Designing a minibinder against a Corynebacterium DUF218 domain

How can a small helical protein grip a surface that mixes exposed aromatic rings, nonpolar patches and charges of both signs? That is the problem posed by this site on a DUF218 domain-containing protein from Corynebacterium, where burying a greasy side chain can easily strand a charge nearby.

Target sequence: MEHELGPIVILGAAQYDGRPSKVLQARLNAALALGTDRHFVTTGSNLPGDRFTEAGVAARYLEVRGATHITALREGHTTGEELDAVKRAFPDIKDITLVTDPYHAPRAWLIARRHGFRATTVTAKDCPIHFPQASWFRCVIHEVGGILALVIPGLTPALHRLERIMRPNWSARHDQLERE

Starting binder, 94 residues: SDEERLAELAREFRRRAEEFGFGPDGSFARFLRRRRPDLLRALAARFGGGDPARFAERFGAALEARLPRLLKELPVMDDEDYVAFLRDLLRIAR

Backbone model:
Amino acid sequence: MEHELGPIVILGAAQYDGRPSKVLQARLNAALALGTDRHFVTTGSNLPGDRFTEAGVAARYLEVRGATHITALREGHTTGEELDAVKRAFPDIKDITLVTDPYHAPRAWLIARRHGFRATTVTAKDCPIHFPQASWFRCVIHEVGGILALVIPGLTPALHRLERIMRPNWSARHDQLERE
Amino acid sequence: SDEERLAELAREFRRRAEEFGFGPDGSFARFLRRRRPDLLRALAARFGGGDPARFAERFGAALEARLPRLLKELPVMDDEDYVAFLRDLLRIAR
């Protein structure tokens, strides 16, 4: 049975004063590959001092590359906040296509489900973060912790505390470099 | 030129950031202030105008605000990304 496709939602990622990061570019390229005549919804706000939002930078990237139906939602600093913005902008839409990083897709899907969406995930093939990079493992661990926090909300403070302990600690590394 | 000097500082910043890693608690900015004040002084001397202390504070705050977005990006940024990132921080700190 062919599934009716909703708008293509691209979650925010880093940008540098109008220049999309490699991660954001990979998401946007994957979205464009689905068809430039689709409805693209970009999301993500600005950080303190930014001149541009993540949503705006993403929308410009799509526009220059032939997309004609783009809605930029200049809100949200987290996946949940960005999907809140989508729900508010399109309260009657249930079906969405989420375009995100391969390691983030499961958690993004779960968050979309909790917002009432039927989400289909499309992963960014050109994502620069991949197995077996150290950064890939760190991203996966973060994603697992985030999923556990969604499923077991009472564990959120403990899971965040454990995640900080498991990361390389600047203070410990800093103390080691002081003795050198 | 300023562009060549910025590119050199971005490569030095990249090397130090990769050497030490980043923490979500802002420890990298604290490390720069305590252990590499020379790097912050060089940036402030070149780009900070008449108030280096204000520049260093603003630069650190801008860096810390961006670390959560950048933790996964830093290992895959190329030289142009580092220059763009550093230029953006310098614009904010001025």

Nothing is measured in a lab here: structures and outcomes are all computed. Each round edits the best binder so far, called the reference, and is compared with it. Edits always name binder residues, and the partners they touch belong to the target.

1. What happens with R34Y, R66K and V76P, when the arginines pair with target Glu178 and Asp50 and the valine rests on Pro128 and Ile129? Prediction: the edits are expected to hurt badly. No reliable binding arrangement emerges, so the damage cannot be traced to one edit.

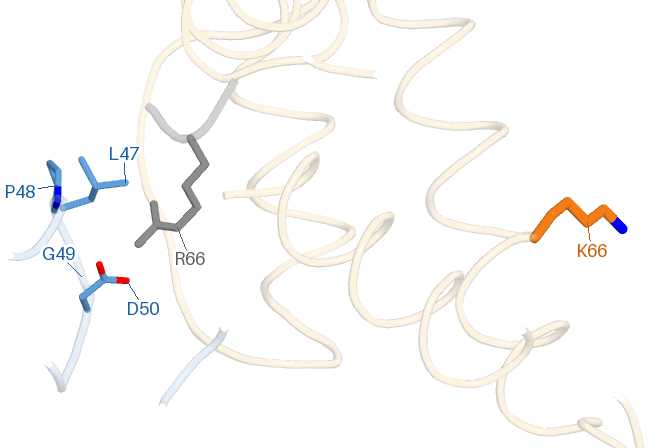
R66K, overlaid on the reference pose near target Leu47, Pro48 and Asp50, with the old side chain gray, the new one orange and target residues blue. In every panel, a dashed line is a polar contact in that particular model; a bond that most other predictions lack is treated as absent in the text.

2. How do F28L, R69E and V76F fare? The phenylalanine touches target Trp170, the arginine pairs with Glu54 and Glu82, and the valine meets Pro128 and Ile129. Prediction: far behind, with no trustworthy pose. Placing an acid beside two glutamates is a plausible cause.

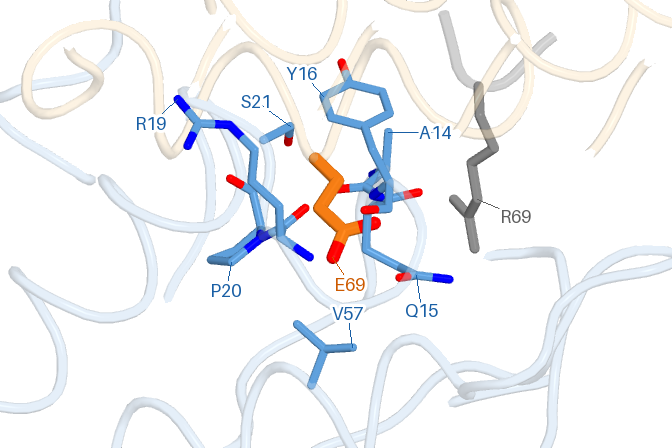
R69E, overlaid on the reference pose near target Ala14, Gln15 and Tyr16.

3. What about E73R with V76L? The glutamate touches target Ala14 and Val23 and hydrogen-bonds to Ser21, while the valine lies against Pro128 and Ile129. Prediction: a large loss, and the placement becomes uncertain. Every failure so far changes binder Val76, though never alone.

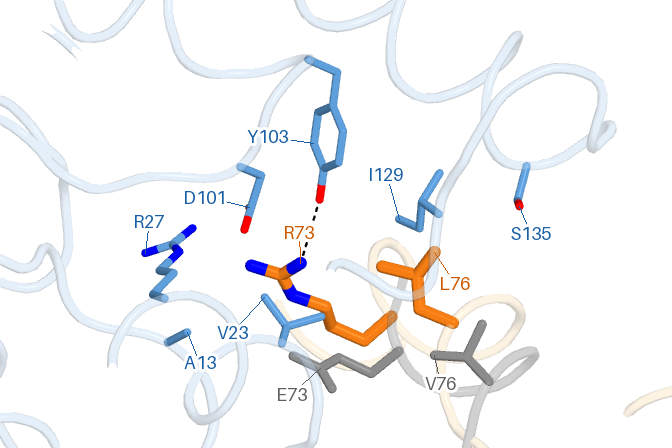
E73R and V76L near target Val23, Arg27 and Ile129.

4. What follows from R34E, R35K and R91K? The first two arginines contact target Glu178; the third pairs with Asp17 and bonds to the Gly49 backbone. Prediction: the variant falls far behind, without a dependable pose. The new acid may repel Glu178, and lysine may not reproduce arginine's spread of hydrogen bonds.

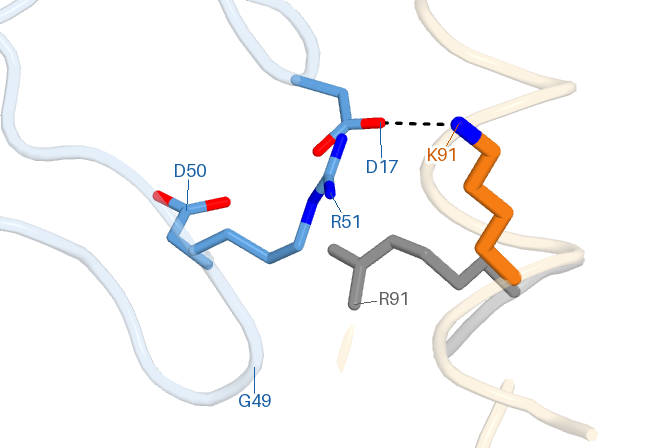
R91K near target Asp17, Gly49, Asp50 and Arg51.

5. How do R35N and E73Y compare, replacing an arginine against target Glu178 and a glutamate against Ala14, Ser21 and Val23? Prediction: about level, so the reference stays. The asparagine makes no lasting contact, and the tyrosine gives up the Ser21 bond but reaches Ile129. Gains and losses may cancel.

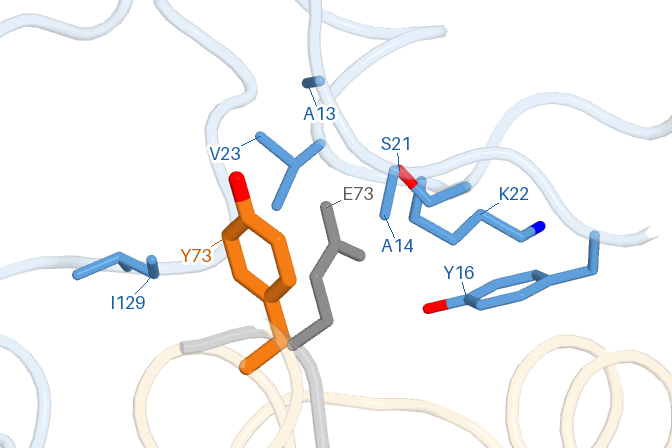
E73Y near target Ala14, Ser21, Val23 and Ile129.

6. What do F20Y, R35V and R69E do? The old residues touch target Trp170 and Leu177, Glu178, and the Glu54 and Glu82 pair, respectively. Prediction: they are expected to hurt severely, leaving no credible pose. Charge reversal at binder position 69 is again a suspect.

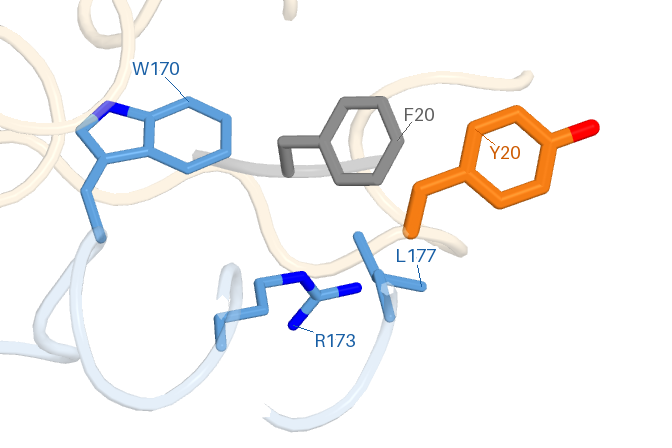
F20Y, overlaid on the reference pose near target Trp170, Arg173 and Leu177.

7. What comes of L70N and K72Y? The leucine touches target Tyr16; the lysine contacts Ile129 and Cys139 and pairs with Asp101, close to positive Arg27. Prediction: the pair comes out ahead and becomes the reference. The asparagine adds a hydrogen bond to Tyr16. The tyrosine lies against Arg138 and Cys139, with a backbone bond to Ser135. The added bonds or relief of charge repulsion could explain the gain.

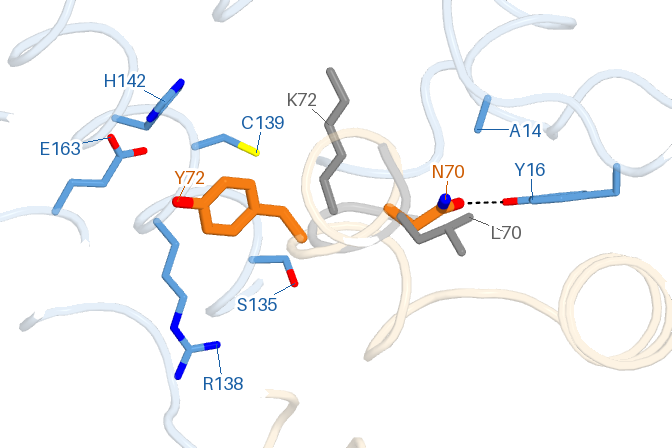
K72Y and L70N near target Tyr16, Ser135, Arg138 and Cys139.

8. Where do F85R and D88Y lead? Both old residues touch target Tyr16, and the aspartate sits near the like charges of Asp17 and Asp50. Prediction: little changes, and neither edit is kept. Both replacements still touch Tyr16, and the tyrosine hydrogen-bonds to Asp50, but lost contacts with Trp170 elsewhere may offset this.

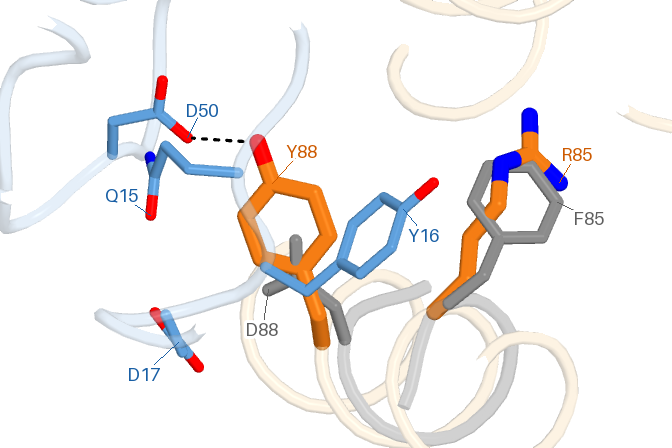
D88Y and F85R near target Tyr16, Asp17 and Asp50.

9. What is the effect of N70D and D81F? The asparagine bonds to target Tyr16, while the aspartate pairs with Arg19 and bonds to the Lys22 backbone. Prediction: far behind, with no convincing placement. Phenylalanine can make neither of those polar links, though the new charge at position 70 may also matter.

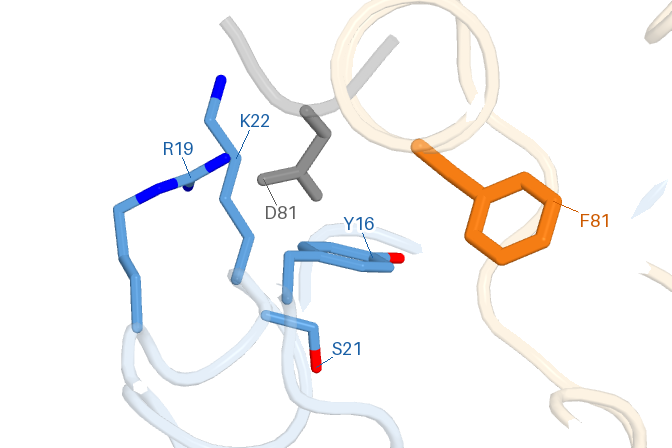
D81F near target Tyr16, Arg19, Ser21 and Lys22.

10. How does the binder respond to L71E and E73Y, where the leucine touches target Arg167 and the glutamate touches Val23 and Ile129? Prediction: the edits are expected to help, and both enter the reference. The new glutamate forms a salt bridge with Arg167, and the tyrosine covers Val23, Pro128 and Ile129. Each seems to match its surroundings, although E73Y brings no net gain with a different companion in round 5.

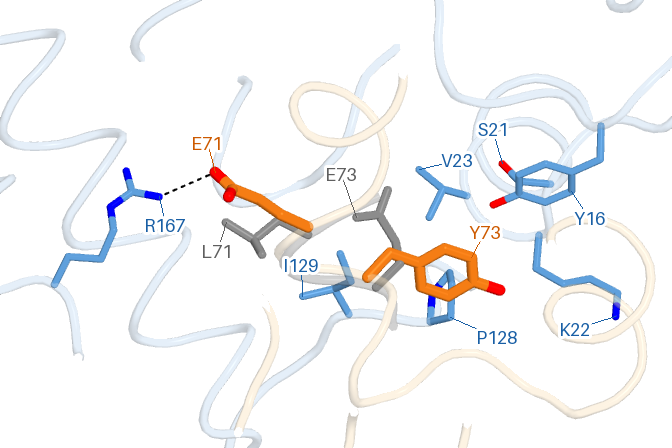
E73Y and L71E near target Val23, Pro128, Ile129 and Arg167.

11. What about E19S, E71Q and Y73L? The first glutamate has no stable partner, the second pairs with target Arg167, and the tyrosine covers Val23, Pro128 and Ile129. Prediction: roughly a tie, leaving the reference unchanged. The serine stays free, the glutamine only grazes Arg167, and the leucine covers the same patch. Neither the salt bridge nor the ring seems essential.

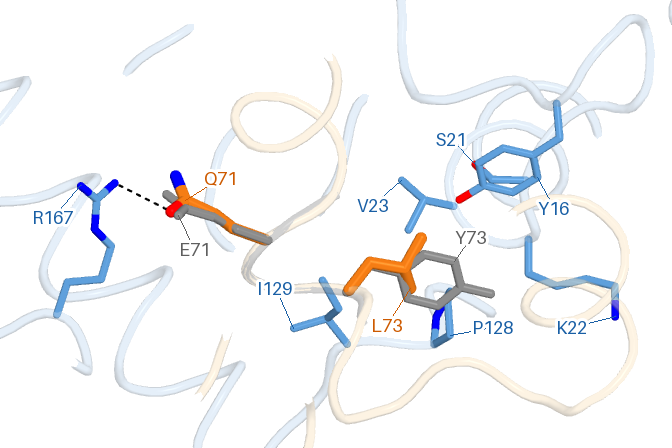
Y73L and E71Q near target Val23, Pro128, Ile129 and Arg167.

12. How do Y72V and D81H fare? The tyrosine spans target Arg138, Cys139 and His142, and the aspartate engages Tyr16, Arg19 and Lys22. Prediction: this variant comes out behind. The valine keeps Cys139 and the Ser135 backbone bond but misses Arg138 and His142. The histidine bonds to the Pro20 backbone yet loses the Arg19 salt bridge. Either loss could be responsible.

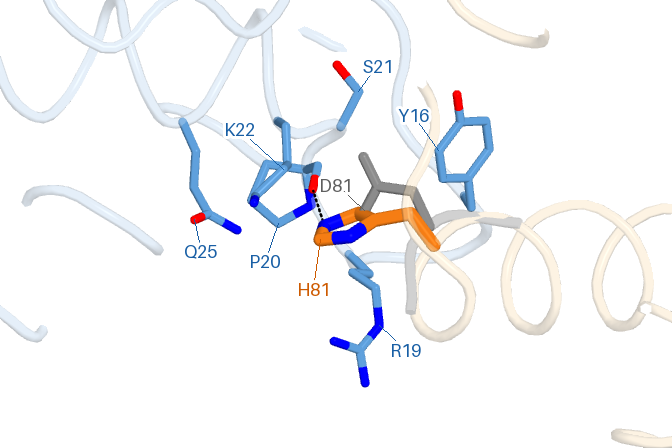
D81H near target Arg19, Pro20, Ser21 and Lys22.

13. What happens with G21V, P24R and R66Q? The glycine has no regular contact, the proline brushes target Arg167, and the arginine engages Leu47, Pro48 and Asp50. Prediction: ahead, and all three are carried forward. The glutamine keeps those partners, now hydrogen-bonding to Asp50. The valine remains free, and the new arginine skims Pro168 to Trp170. Binder Glu18 and Phe22 now reach target Arg138, so the benefit may be indirect.

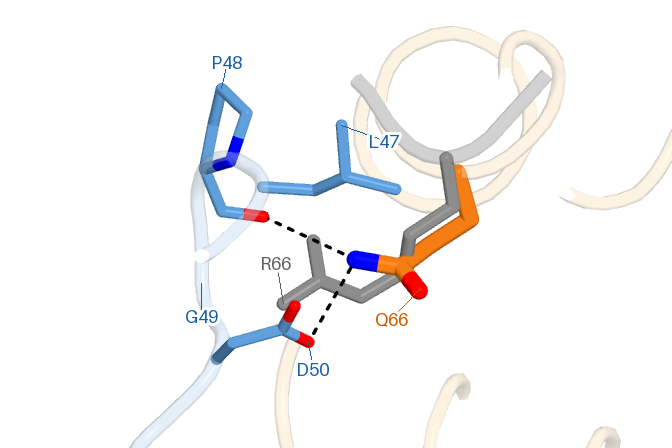
R66Q near target Leu47, Pro48, Gly49 and Asp50.

14. What do F22W, N70I and D81Q bring? The phenylalanine rests on target Arg138, the asparagine bonds to Tyr16, and the aspartate bonds to the Lys22 backbone. Prediction: they are expected to hurt greatly. The tryptophan adds contact with Arg167, but the binder shifts and both hydrogen bonds vanish, suggesting that extra packing cannot replace them.

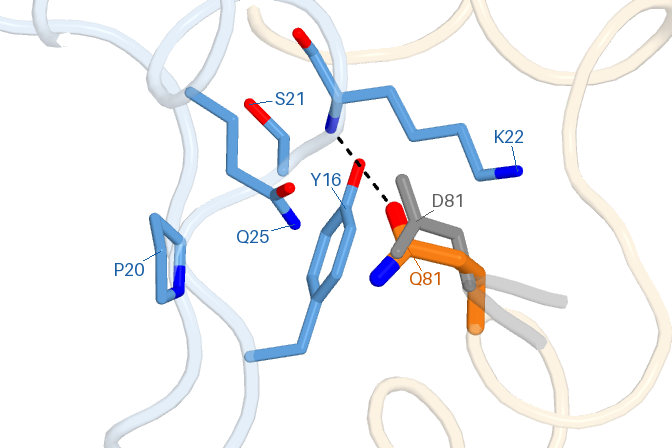
D81Q near target Tyr16, Ser21 and Lys22.

15. What follows from Y73F and F85M, with the tyrosine on target Val23, Pro128 and Ile129 and the phenylalanine on Tyr16? Prediction: the pair lands far behind. Both replacements keep their partners, though binder Gln66 loses its bond to target Pro48 and binder Val76 leaves Ser135. The contacts do not explain so large a drop.

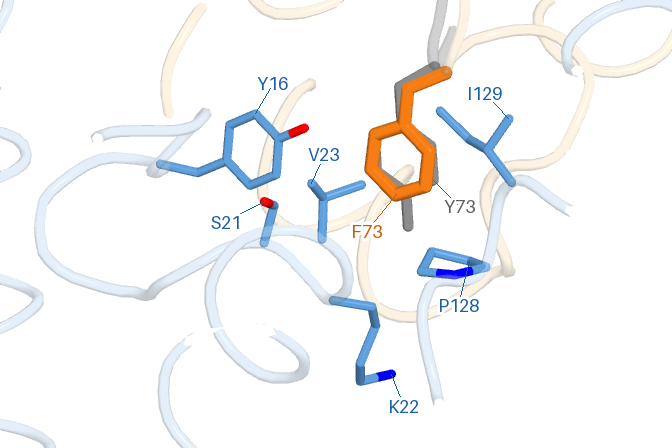
Y73F near target Val23, Pro128 and Ile129.

16. How do S27L and R69Q compare? The serine has no consistent partner, while the arginine touches target Ala14 and Leu47 and pairs with Glu54 and Glu82. Prediction: behind the reference. The leucine just reaches Trp170, and the glutamine retains only Leu47. Losing both salt bridges is the likely cost, consistent with the R69E variants.

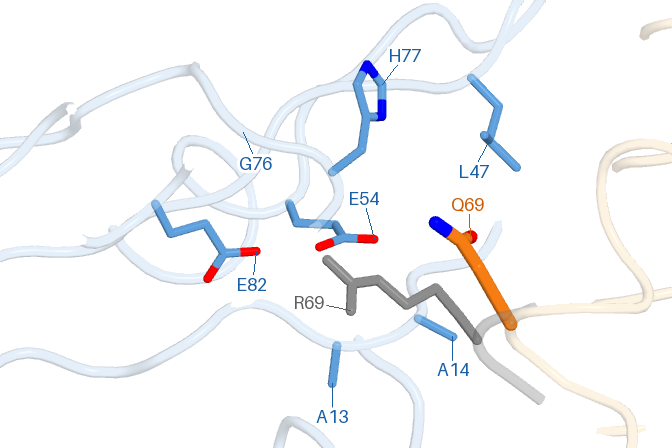
R69Q near target Ala14, Leu47, Glu54 and Glu82.

The best design is the reference from round 13, carrying G21V, P24R, R66Q, L70N, L71E, K72Y and E73Y. It comes out far ahead of the start in the prediction, with a confidently modelled interface.

Final binder: SDEERLAELAREFRRRAEEFVFGRDGSFARFLRRRRPDLLRALAARFGGGDPARFAERFGAALEAQLPRNEYYLPVMDDEDYVAFLRDLLRIAR

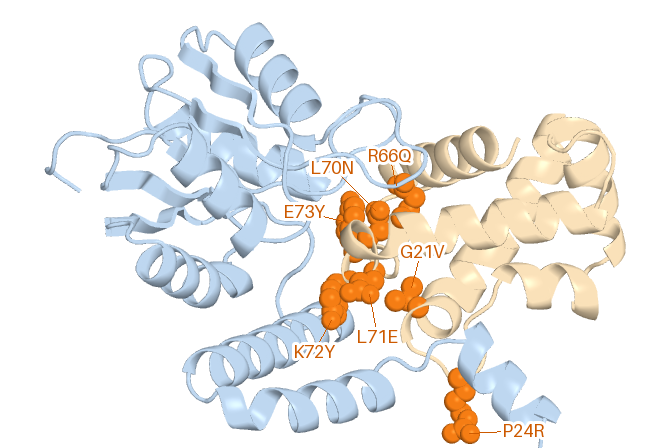
The whole final complex, with the target pale blue, the binder pale orange and side chains that differ from the start as orange spheres.

What does this target want? The predictions favor an interface carried mainly by the binder's fourth and fifth helices, although edits always come in groups and single-position preferences remain inferences. On the fourth helix, they favor glutamine at 66 beside target Pro48 and Asp50, arginine at 69 for Glu54 and Glu82, and asparagine at 70 for Tyr16. Tyrosine suits 72, across Arg138, Cys139 and His142. Glutamate at 71 complements Arg167 and tyrosine at 73 covers the Val23, Pro128 and Ile129 patch, with glutamine and leucine tolerated together. On the fifth helix, they favor aspartate at 81 beside target Lys22, phenylalanine at 85 on Tyr16, and arginine at 91 for Asp17.

The predictions argue against removing or reversing the charge at 69, replacing the valine at 76 or the aspartate at 81, and shrinking the side chain at 72. Even mild swaps deserve caution, as Y73F with F85M shows.